# Swapping side chains on an antibody against SdhE

A tryptophan flanked by arginines sits on a helix of SdhE, an FAD assembly factor from Pseudomonadota. From there, the surface runs across a short loop to helices that mix acidic side chains with greasy ones. Our binder for this site is an antibody Fv, made of heavy chain (HC) and light chain (LC) variable domains.

Target sequence: MDERAVERLKWRSRRGLLELDIVFERYWKLNGGEMAAAEAKVLEALLLLPDNDLLDLVMGRARAKDAASAALVEKLKAV

Starting antibody: VH: EVQLLESGGGLVQPGGSLRLSCAASGFTLSNYAANWVRQAPGKGLEWVSSIGGRRSSPYYADSVKGRFTISRDNSKNTLYLQMNSLRAEDTAVYYCAGLSVKIASLVWGQGTTVTVSS VL: DIQMTQSPSSLSASVGDRVTITCRSSQRIRSRLNWYQQKPGKAPKLLIFVATILASGVPSRFRGSGSETDFTLTISGLQPEDSATYYCQQKYDYPRTFGGGTKVEIK

Backbone model:
Amino acid sequence: MDERAVERLKWRSRRGLLELDIVFERYWKLNGGEMAAAEAKVLEALLLLPDNDLLDLVMGRARAKDAASAALVEKLKAV
Amino acid sequence: EVQLLESGGGLVQPGGSLRLSCAASGFTLSNYAANWVRQAPGKGLEWVSSIGGRRSSPYYADSVKGRFTISRDNSKNTLYLQMNSLRAEDTAVYYCAGLSVKIASLVWGQGTTVTVSS
Amino acid sequence: DIQMTQSPSSLSASVGDRVTITCRSSQRIRSRLNWYQQKPGKAPKLLIFVATILASGVPSRFRGSGSETDFTLTISGLQPEDSATYYCQQKYDYPRTFGGGTKVEIK
Repeated sequence: MDERAVERLKWRSRRGLLELDIVFERYWKLNGGEMAAAEAKVLEALLLLPDNDLLDLVMGRARAKDAASAALVEKLKAV
Repeated sequence: EVQLLESGGGLVQPGGSLRLSCAASGFTLSNYAANWVRQAPGKGLEWVSSIGGRRSSPYYADSVKGRFTISRDNSKNTLYLQMNSLRAEDTAVYYCAGLSVKIASLVWGQGTTVTVSS
Repeated sequence: DIQMTQSPSSLSASVGDRVTITCRSSQRIRSRLNWYQQKPGKAPKLLIFVATILASGVPSRFRGSGSETDFTLTISGLQPEDSATYYCQQKYDYPRTFGGGTKVEIK
């Protein structure tokens, strides 16, 4: 992954909701140095969601639309 | 140790202007959302303005829209609130508050007092 | 705007008591609710976010519940240092409105 592309995703993940920002900070600590292009595309799509919808996914209060998104959401919930 | 420190409050006549500053130390303010919250004497908390998050666009309470401007200077790790056309009802202690994932909480400053009086 | 109605406005209780403060939103806010503690002359302090999660360093005697429009803050085993005013704030939409506050006094 391009380092600039990863930094753009990190910036987009900062939502101003404390619980989301904590989850993404942990995610980047574990994953942000090396990231598969496929995972980056799924994350980019998730980051287009409204903040409240994204938080509901990460809290387990909503279900992802497809298998790739569901897999990434499970990873976010486990951090 | 994480801290926020407000300054710039004072006594001003109606129609006047003040600029409040909120300097962060021990954490980086520019990475996350930052807020101004005010409290009039003997009253509850009132949200004033927010900046940051994924959109970077600021938000304002209706009572201050068009008169107040939130901004920040990343090189100084400082949040600002420019207050113009001040009114008596703007009299309050003004707090800044910033998200810190470092401590997994919201960091608050001690507040700075703004008094708008004839 | 989402209105936040807190009750009671004040209460008086003894050390060791269990106290409950309620906060009701004018619409569903999907658990986007914070609780704050404010002691006289001091800045507020975050106690709970997302209705139920304790902020770092907050004693476990504080507990938040609720998910839609009715939220509670419970203090189990009230301590002298818990004398303060408590505020809820919704974080679902702008403006980020606060409740009117609940003053807790120790008898």

Every structure and binding effect here is a computer prediction, not a measurement. Numbering runs sequentially along each chain. Antibody residues carry an HC or LC label, and unlabelled residues belong to SdhE.

At the start, HC R54 lies against R12 and R15, HC L99 covers G16 and L18, and HC V101 meets D21, I22 and E25. LC R30 and LC R32 reach the patch formed by N52, D53 and D56. A script picks the swaps, and each mutant is compared with the baseline, the best design so far.

## HC R54L, HC S105G, LC R32K and LC R96H

These four swaps give a large predicted loss. In the baseline, HC R54 forms a salt bridge with D51 and LC R32 forms one with D56, while the other two positions only graze the target. The mutant cannot be placed reliably, so its contacts offer no explanation.

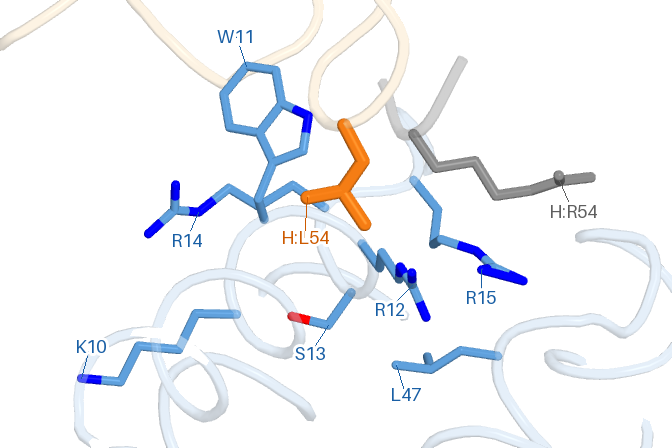
HC R54L laid onto the earlier pose near R12, R14 and R15, with the old side chain gray, the new one orange and target residues blue. The close-ups each come from a single predicted structure, whose polar contacts are dashed; the discussion ignores those that don't recur across predictions.

## HC S30N, HC R54Y, HC L99I and HC S105T

This set brings a large predicted gain. HC Y54 gives up the D51 salt bridge but rests against W11 and R12, and it removes a positive charge from beside R15. An aromatic ring plausibly suits this tryptophan and arginine patch better.

HC N30 adds a backbone hydrogen bond to R14, HC I99 extends its packing to D21, and HC T105 stays peripheral. No swap can claim the credit alone, and all four enter the baseline.

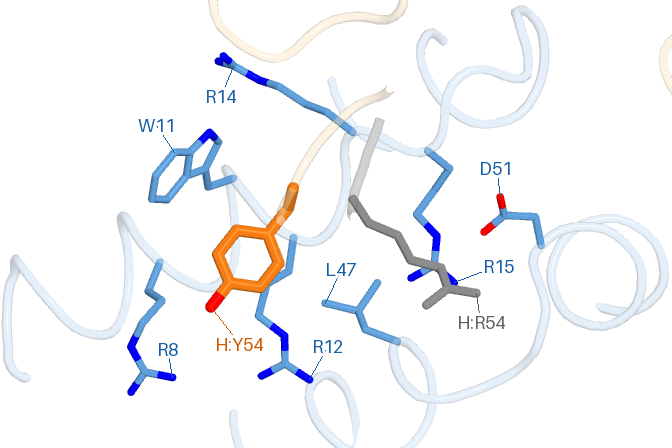
HC R54Y among W11, R12, R15 and D51.

## HC N31G and LC R32Y

The pair produces a predicted loss. LC Y32 still lies against N52 and L55, but the salt bridge to D56 becomes a hydrogen bond, and LC R30 and LC Y92 stop packing against N52. HC G31 also gives up most of its position's contact with W11, so either swap could contribute.

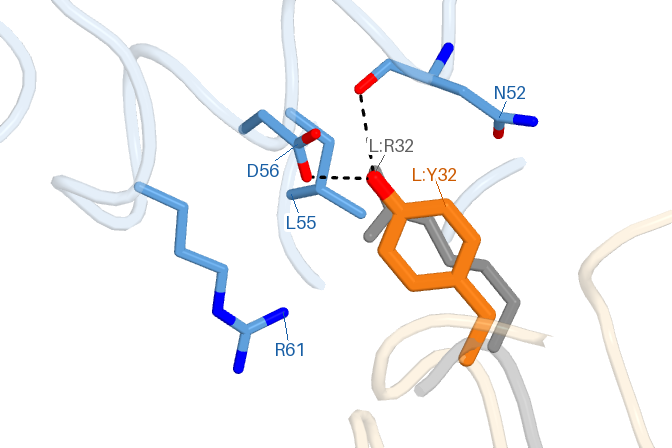
LC R32Y with N52, L55, D56 and R61.

## HC N30D, HC A33N, LC R30Q and LC Y92Q

A predicted loss follows these swaps. LC Q30 lets go of both D53 and D56, and LC Q92 keeps only its backbone bond to N52. HC D30 gains a salt bridge with R14 and HC N33 still meets G16, but that apparently cannot offset the missing contacts, which include the HC Y32 hydrogen bond to E25.

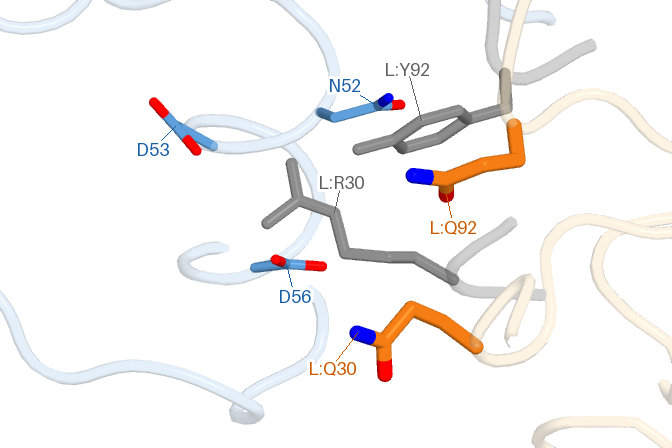
LC R30Q and LC Y92Q beside N52, D53 and D56.

## HC Y54E and LC R32K

Here the predicted loss is large, and no dependable structure emerges. Glutamate removes the ring that lay against W11 and R12. Lysine keeps the charge at LC 32 but lacks arginine's broad fan of hydrogen bond donors, which served N52 and D56. Both are plausible costs.

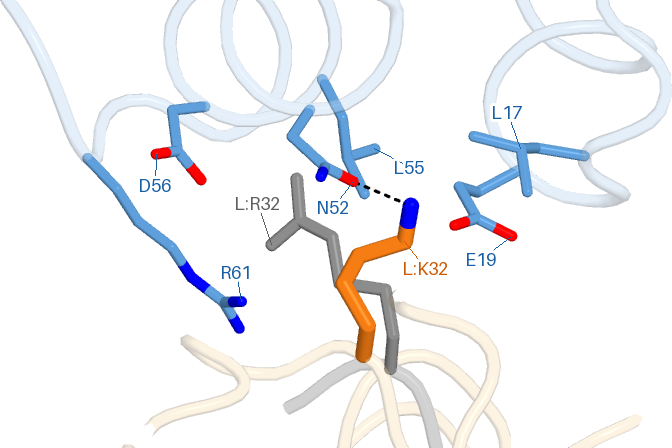
LC R32K near N52, L55 and D56.

## HC N31G and HC A104R

Together, these swaps earn a predicted gain, and both carry forward. Where alanine touched only I22, HC R104 also lies along R26 and forms a salt bridge with E25. That reach probably outweighs the repulsion from R26. Elsewhere, LC I53 picks up E19 and HC Y32 loses its bond to E25.

HC G31 again only brushes W11 and R14. Having appeared in both a loss and a gain, it may simply be tolerated.

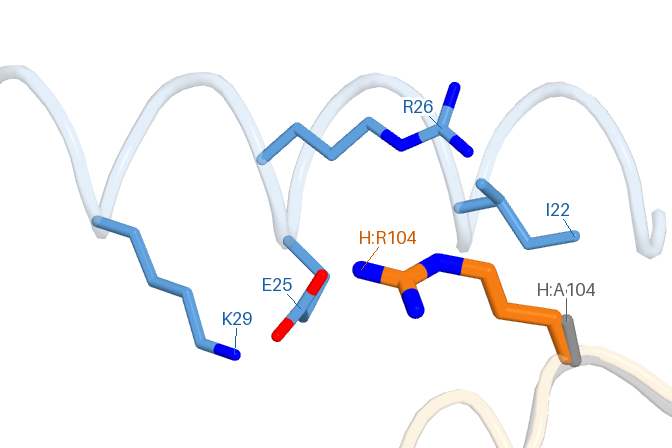
HC A104R with I22, E25, R26 and K29.

## HC Y32W, HC Y54M, HC V101H and LC R96W

The result is a large predicted loss. HC M54 keeps W11 but drops R12 and R14, including a backbone hydrogen bond that tyrosine makes in the current baseline. HC H101 loses D21, and HC N30 loses its bond to R14. HC W32 and LC W96 add bulk without adding contacts, leaving a thinner interface overall.

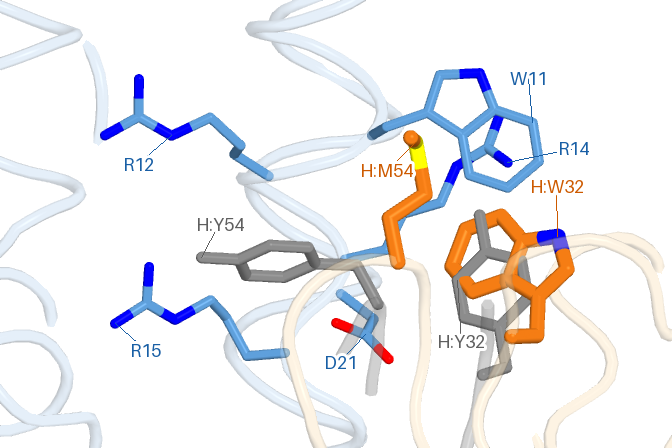
HC Y54M and HC Y32W around W11, R12, R14 and D21.

## HC I99H and LC Y92F

This mutant shows a predicted gain and becomes the baseline. HC H99 gives up G16 but stays against L17 and L18, and it hydrogen bonds to D21, which isoleucine could only touch. Histidine seems well matched to a spot where greasy and acidic residues meet. LC F92 keeps tyrosine's contacts with N52, so the histidine is the likelier contributor, though it is not tested alone.

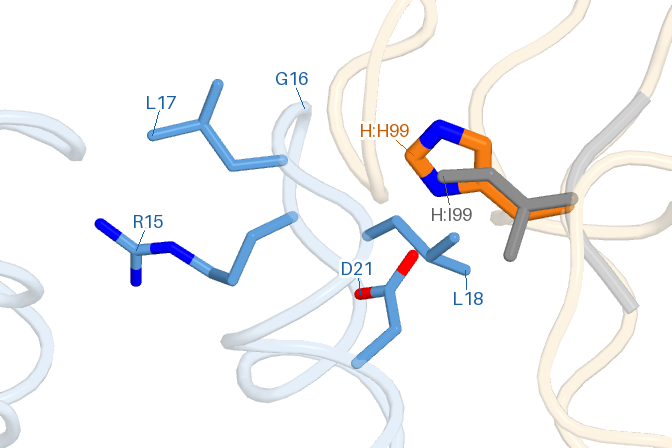
HC I99H beside G16, L17, L18 and D21.

## LC F49L and LC F92L

Predicted binding is essentially unchanged with these two leucines, and the baseline stays. LC L49 holds L18 and E19 but no longer reaches I22, while LC L92 retains just the backbone bond to N52. The extra packing from the two rings appears dispensable.

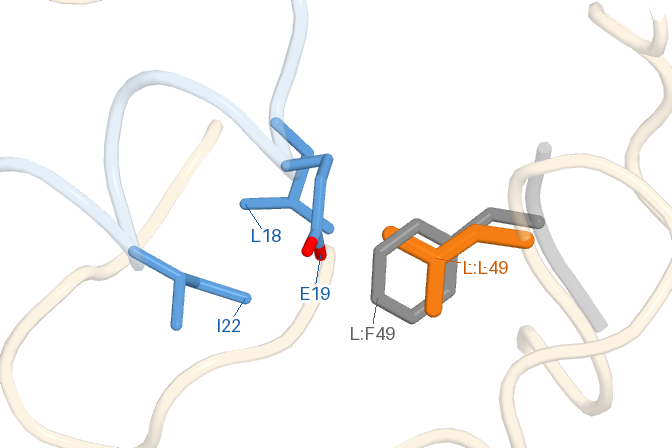
LC F49L with L18, E19 and I22.

## HC A33G, HC H99I, LC R32Y and LC I53R

These swaps lead to a large predicted loss. HC I99 cannot hydrogen bond to D21, HC G33 retreats from G16, and LC Y32 again trades the D56 salt bridge for a hydrogen bond as its neighbours loosen around N52. A new salt bridge from LC R53 to E19 does not appear to compensate.

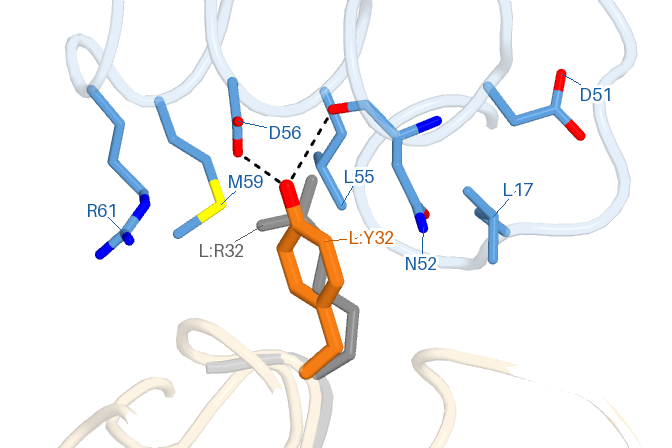
LC R32Y amid N52, L55, D56 and M59.

## HC G53K and HC R104I

The prediction for this pair is a loss. HC K53 gains a salt bridge with D51 but brings a positive charge close to R15, and HC I104 keeps only I22, abandoning E25. HC A33 also loses G16, and HC Y54 loses its backbone bond to R14, suggesting that lysine crowds a loop where glycine fitted.

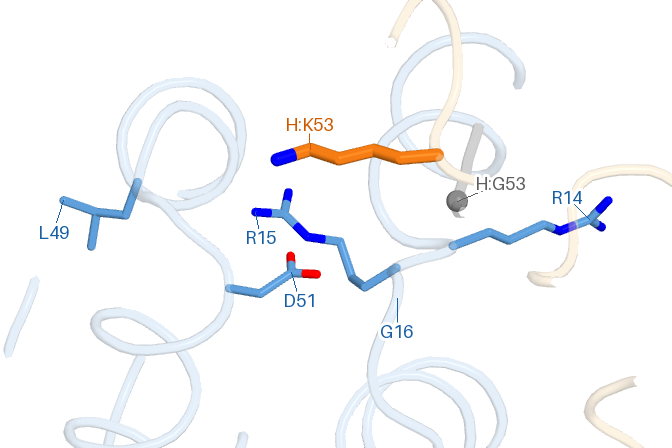
HC G53K near R14, R15, G16 and D51.

## LC R30S and LC F92L

Shrinking these two side chains gives a predicted loss. LC R30 engages N52, D53 and D56, whereas serine merely skims R61. LC L92 keeps its backbone bond and has already appeared in a neutral mutant, so the missing arginine and its two salt bridges are the likelier cause.

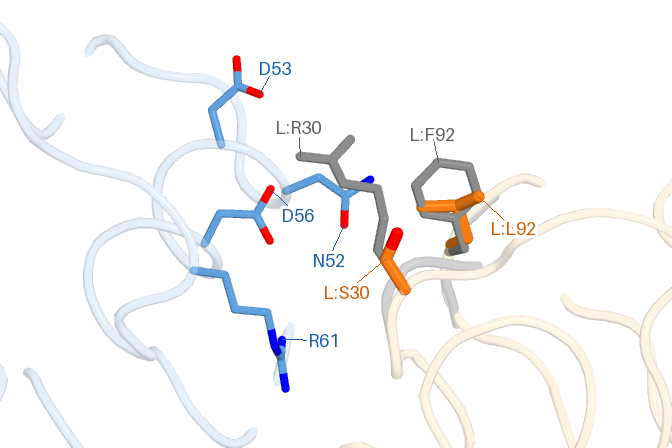
LC R30S and LC F92L with N52, D53, D56 and R61.

## HC Y32K, HC V101I, HC R104T and LC S31F

This combination suffers a large predicted loss. HC K32 loses the ring's contacts with R14 and D21, HC T104 loses the E25 salt bridge, and LC F31 replaces a hydrogen bond to R61 with simple packing. HC I101 adds contact with I22, seemingly too little to balance the rest.

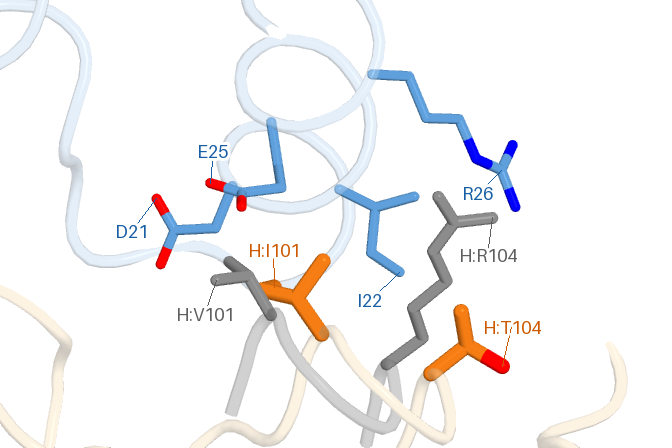
HC V101I and HC R104T beside D21, I22, E25 and R26.

## HC G52S, HC V101L, LC I53R and LC Y94N

The four swaps come out about even in predicted binding, and none is kept. HC L101 adds I22, and LC R53 pairs with E19 but sits near the like charge of R26, while LC V50 loses M59. These effects may cancel. HC 52 and LC 94 make no lasting target contact before or after.

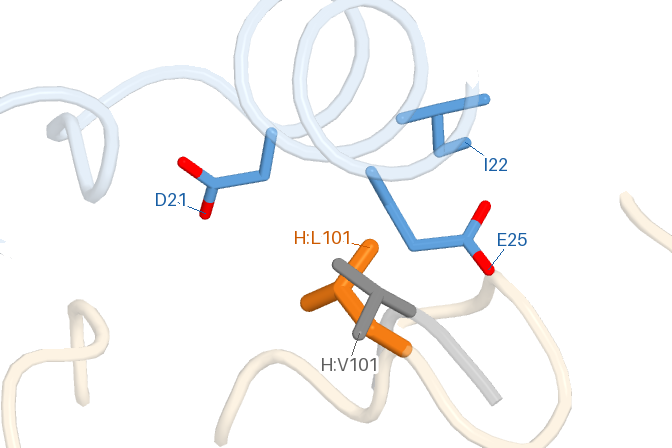
HC V101L with D21, I22 and E25.

## HC V101T, HC R104Y, LC R30Y and LC F49Y

A large predicted loss accompanies this set, and the antibody shifts on the target. HC Y104 touches only I22 and LC Y30 finds no stable partner, so their salt bridges to E25, D53 and D56 all disappear. HC T101 and LC Y49 preserve the old contacts, which points toward the two lost arginines.

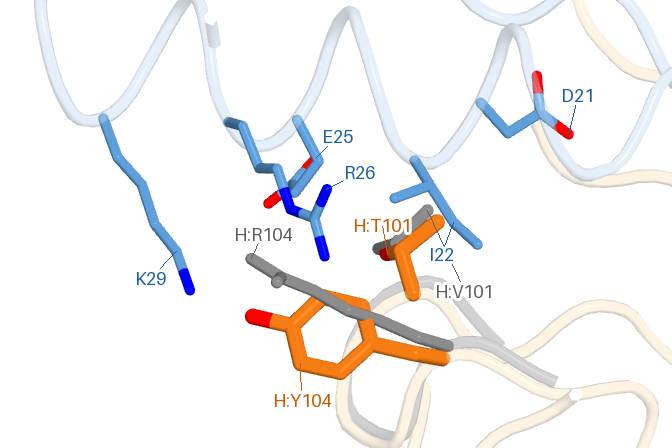
HC R104Y and HC V101T near D21, I22, E25 and R26.

## LC R30Y and LC V50L

This mutant registers a predicted loss. LC L50 reaches E19 as well as M59, but LC Y30 again fails to engage N52, D53 or D56. Extra packing looks like a poor exchange for charge pairing at this acidic patch.

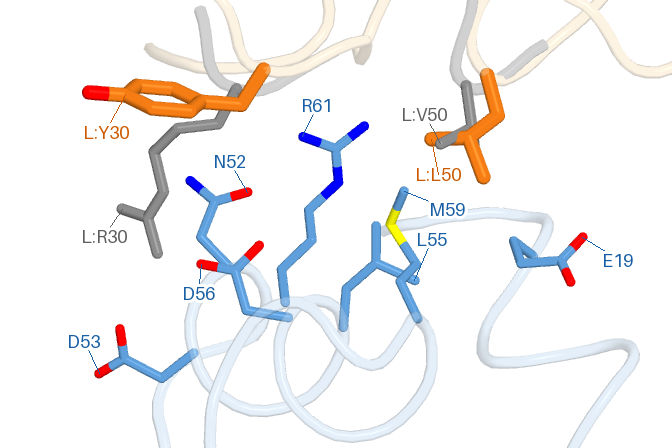
LC V50L and LC R30Y with E19, N52, D53, D56 and M59.

## HC Y54F and LC F92L

These swaps leave predicted binding about level, so the baseline stands. HC F54 reproduces tyrosine's packing against W11 and R12 and its backbone bond to R14, suggesting that the ring matters more than the hydroxyl. LC L92 once more holds N52 through its backbone alone.

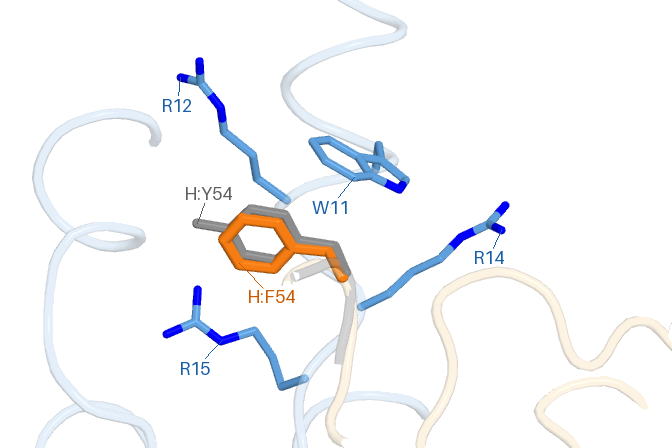
HC Y54F among W11, R12, R14 and R15.

## What SdhE asks of a binder

The best design overall is the one established by HC I99H and LC Y92F. Relative to the start, it carries HC S30N, HC N31G, HC R54Y, HC L99H, HC A104R, HC S105T and LC Y92F. Together they give a large predicted gain and a confidently modelled interface.

Final antibody: VH: EVQLLESGGGLVQPGGSLRLSCAASGFTLNGYAANWVRQAPGKGLEWVSSIGGYRSSPYYADSVKGRFTISRDNSKNTLYLQMNSLRAEDTAVYYCAGHSVKIRTLVWGQGTTVTVSS VL: DIQMTQSPSSLSASVGDRVTITCRSSQRIRSRLNWYQQKPGKAPKLLIFVATILASGVPSRFRGSGSETDFTLTISGLQPEDSATYYCQQKFDYPRTFGGGTKVEIK

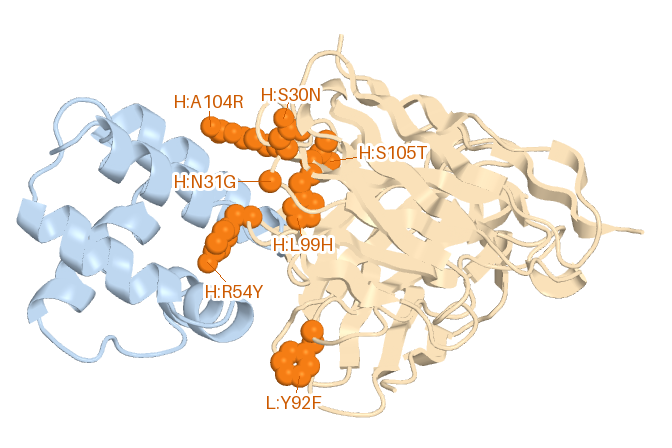
The final complex, with SdhE pale blue, the antibody pale orange and side chains that differ from the start as orange spheres.

The predictions favor arginines facing the target's acids: LC R30 and LC R32 at the N52, D53 and D56 patch, and HC R104 at E25. Every mutant that replaces one of these shows a predicted loss, although each also carries other swaps.

They also favor an aromatic ring at HC 54, tyrosine or phenylalanine, against W11 and R12, and histidine at HC 99 to cover L17 and L18 while bonding to D21. HC N30 and HC Y32 support these contacts around R14. There is more freedom at LC 49, LC 92 and HC 101, where leucine appears in mutants with little predicted change.

The changes to avoid, on these predictions, are neutral replacements for the three arginines, lysine at LC 32, loss of the ring at HC 54, and probably a long positive side chain at HC 53 beside R15. In these mutants, a new salt bridge elsewhere never makes up for losing one of those arginines.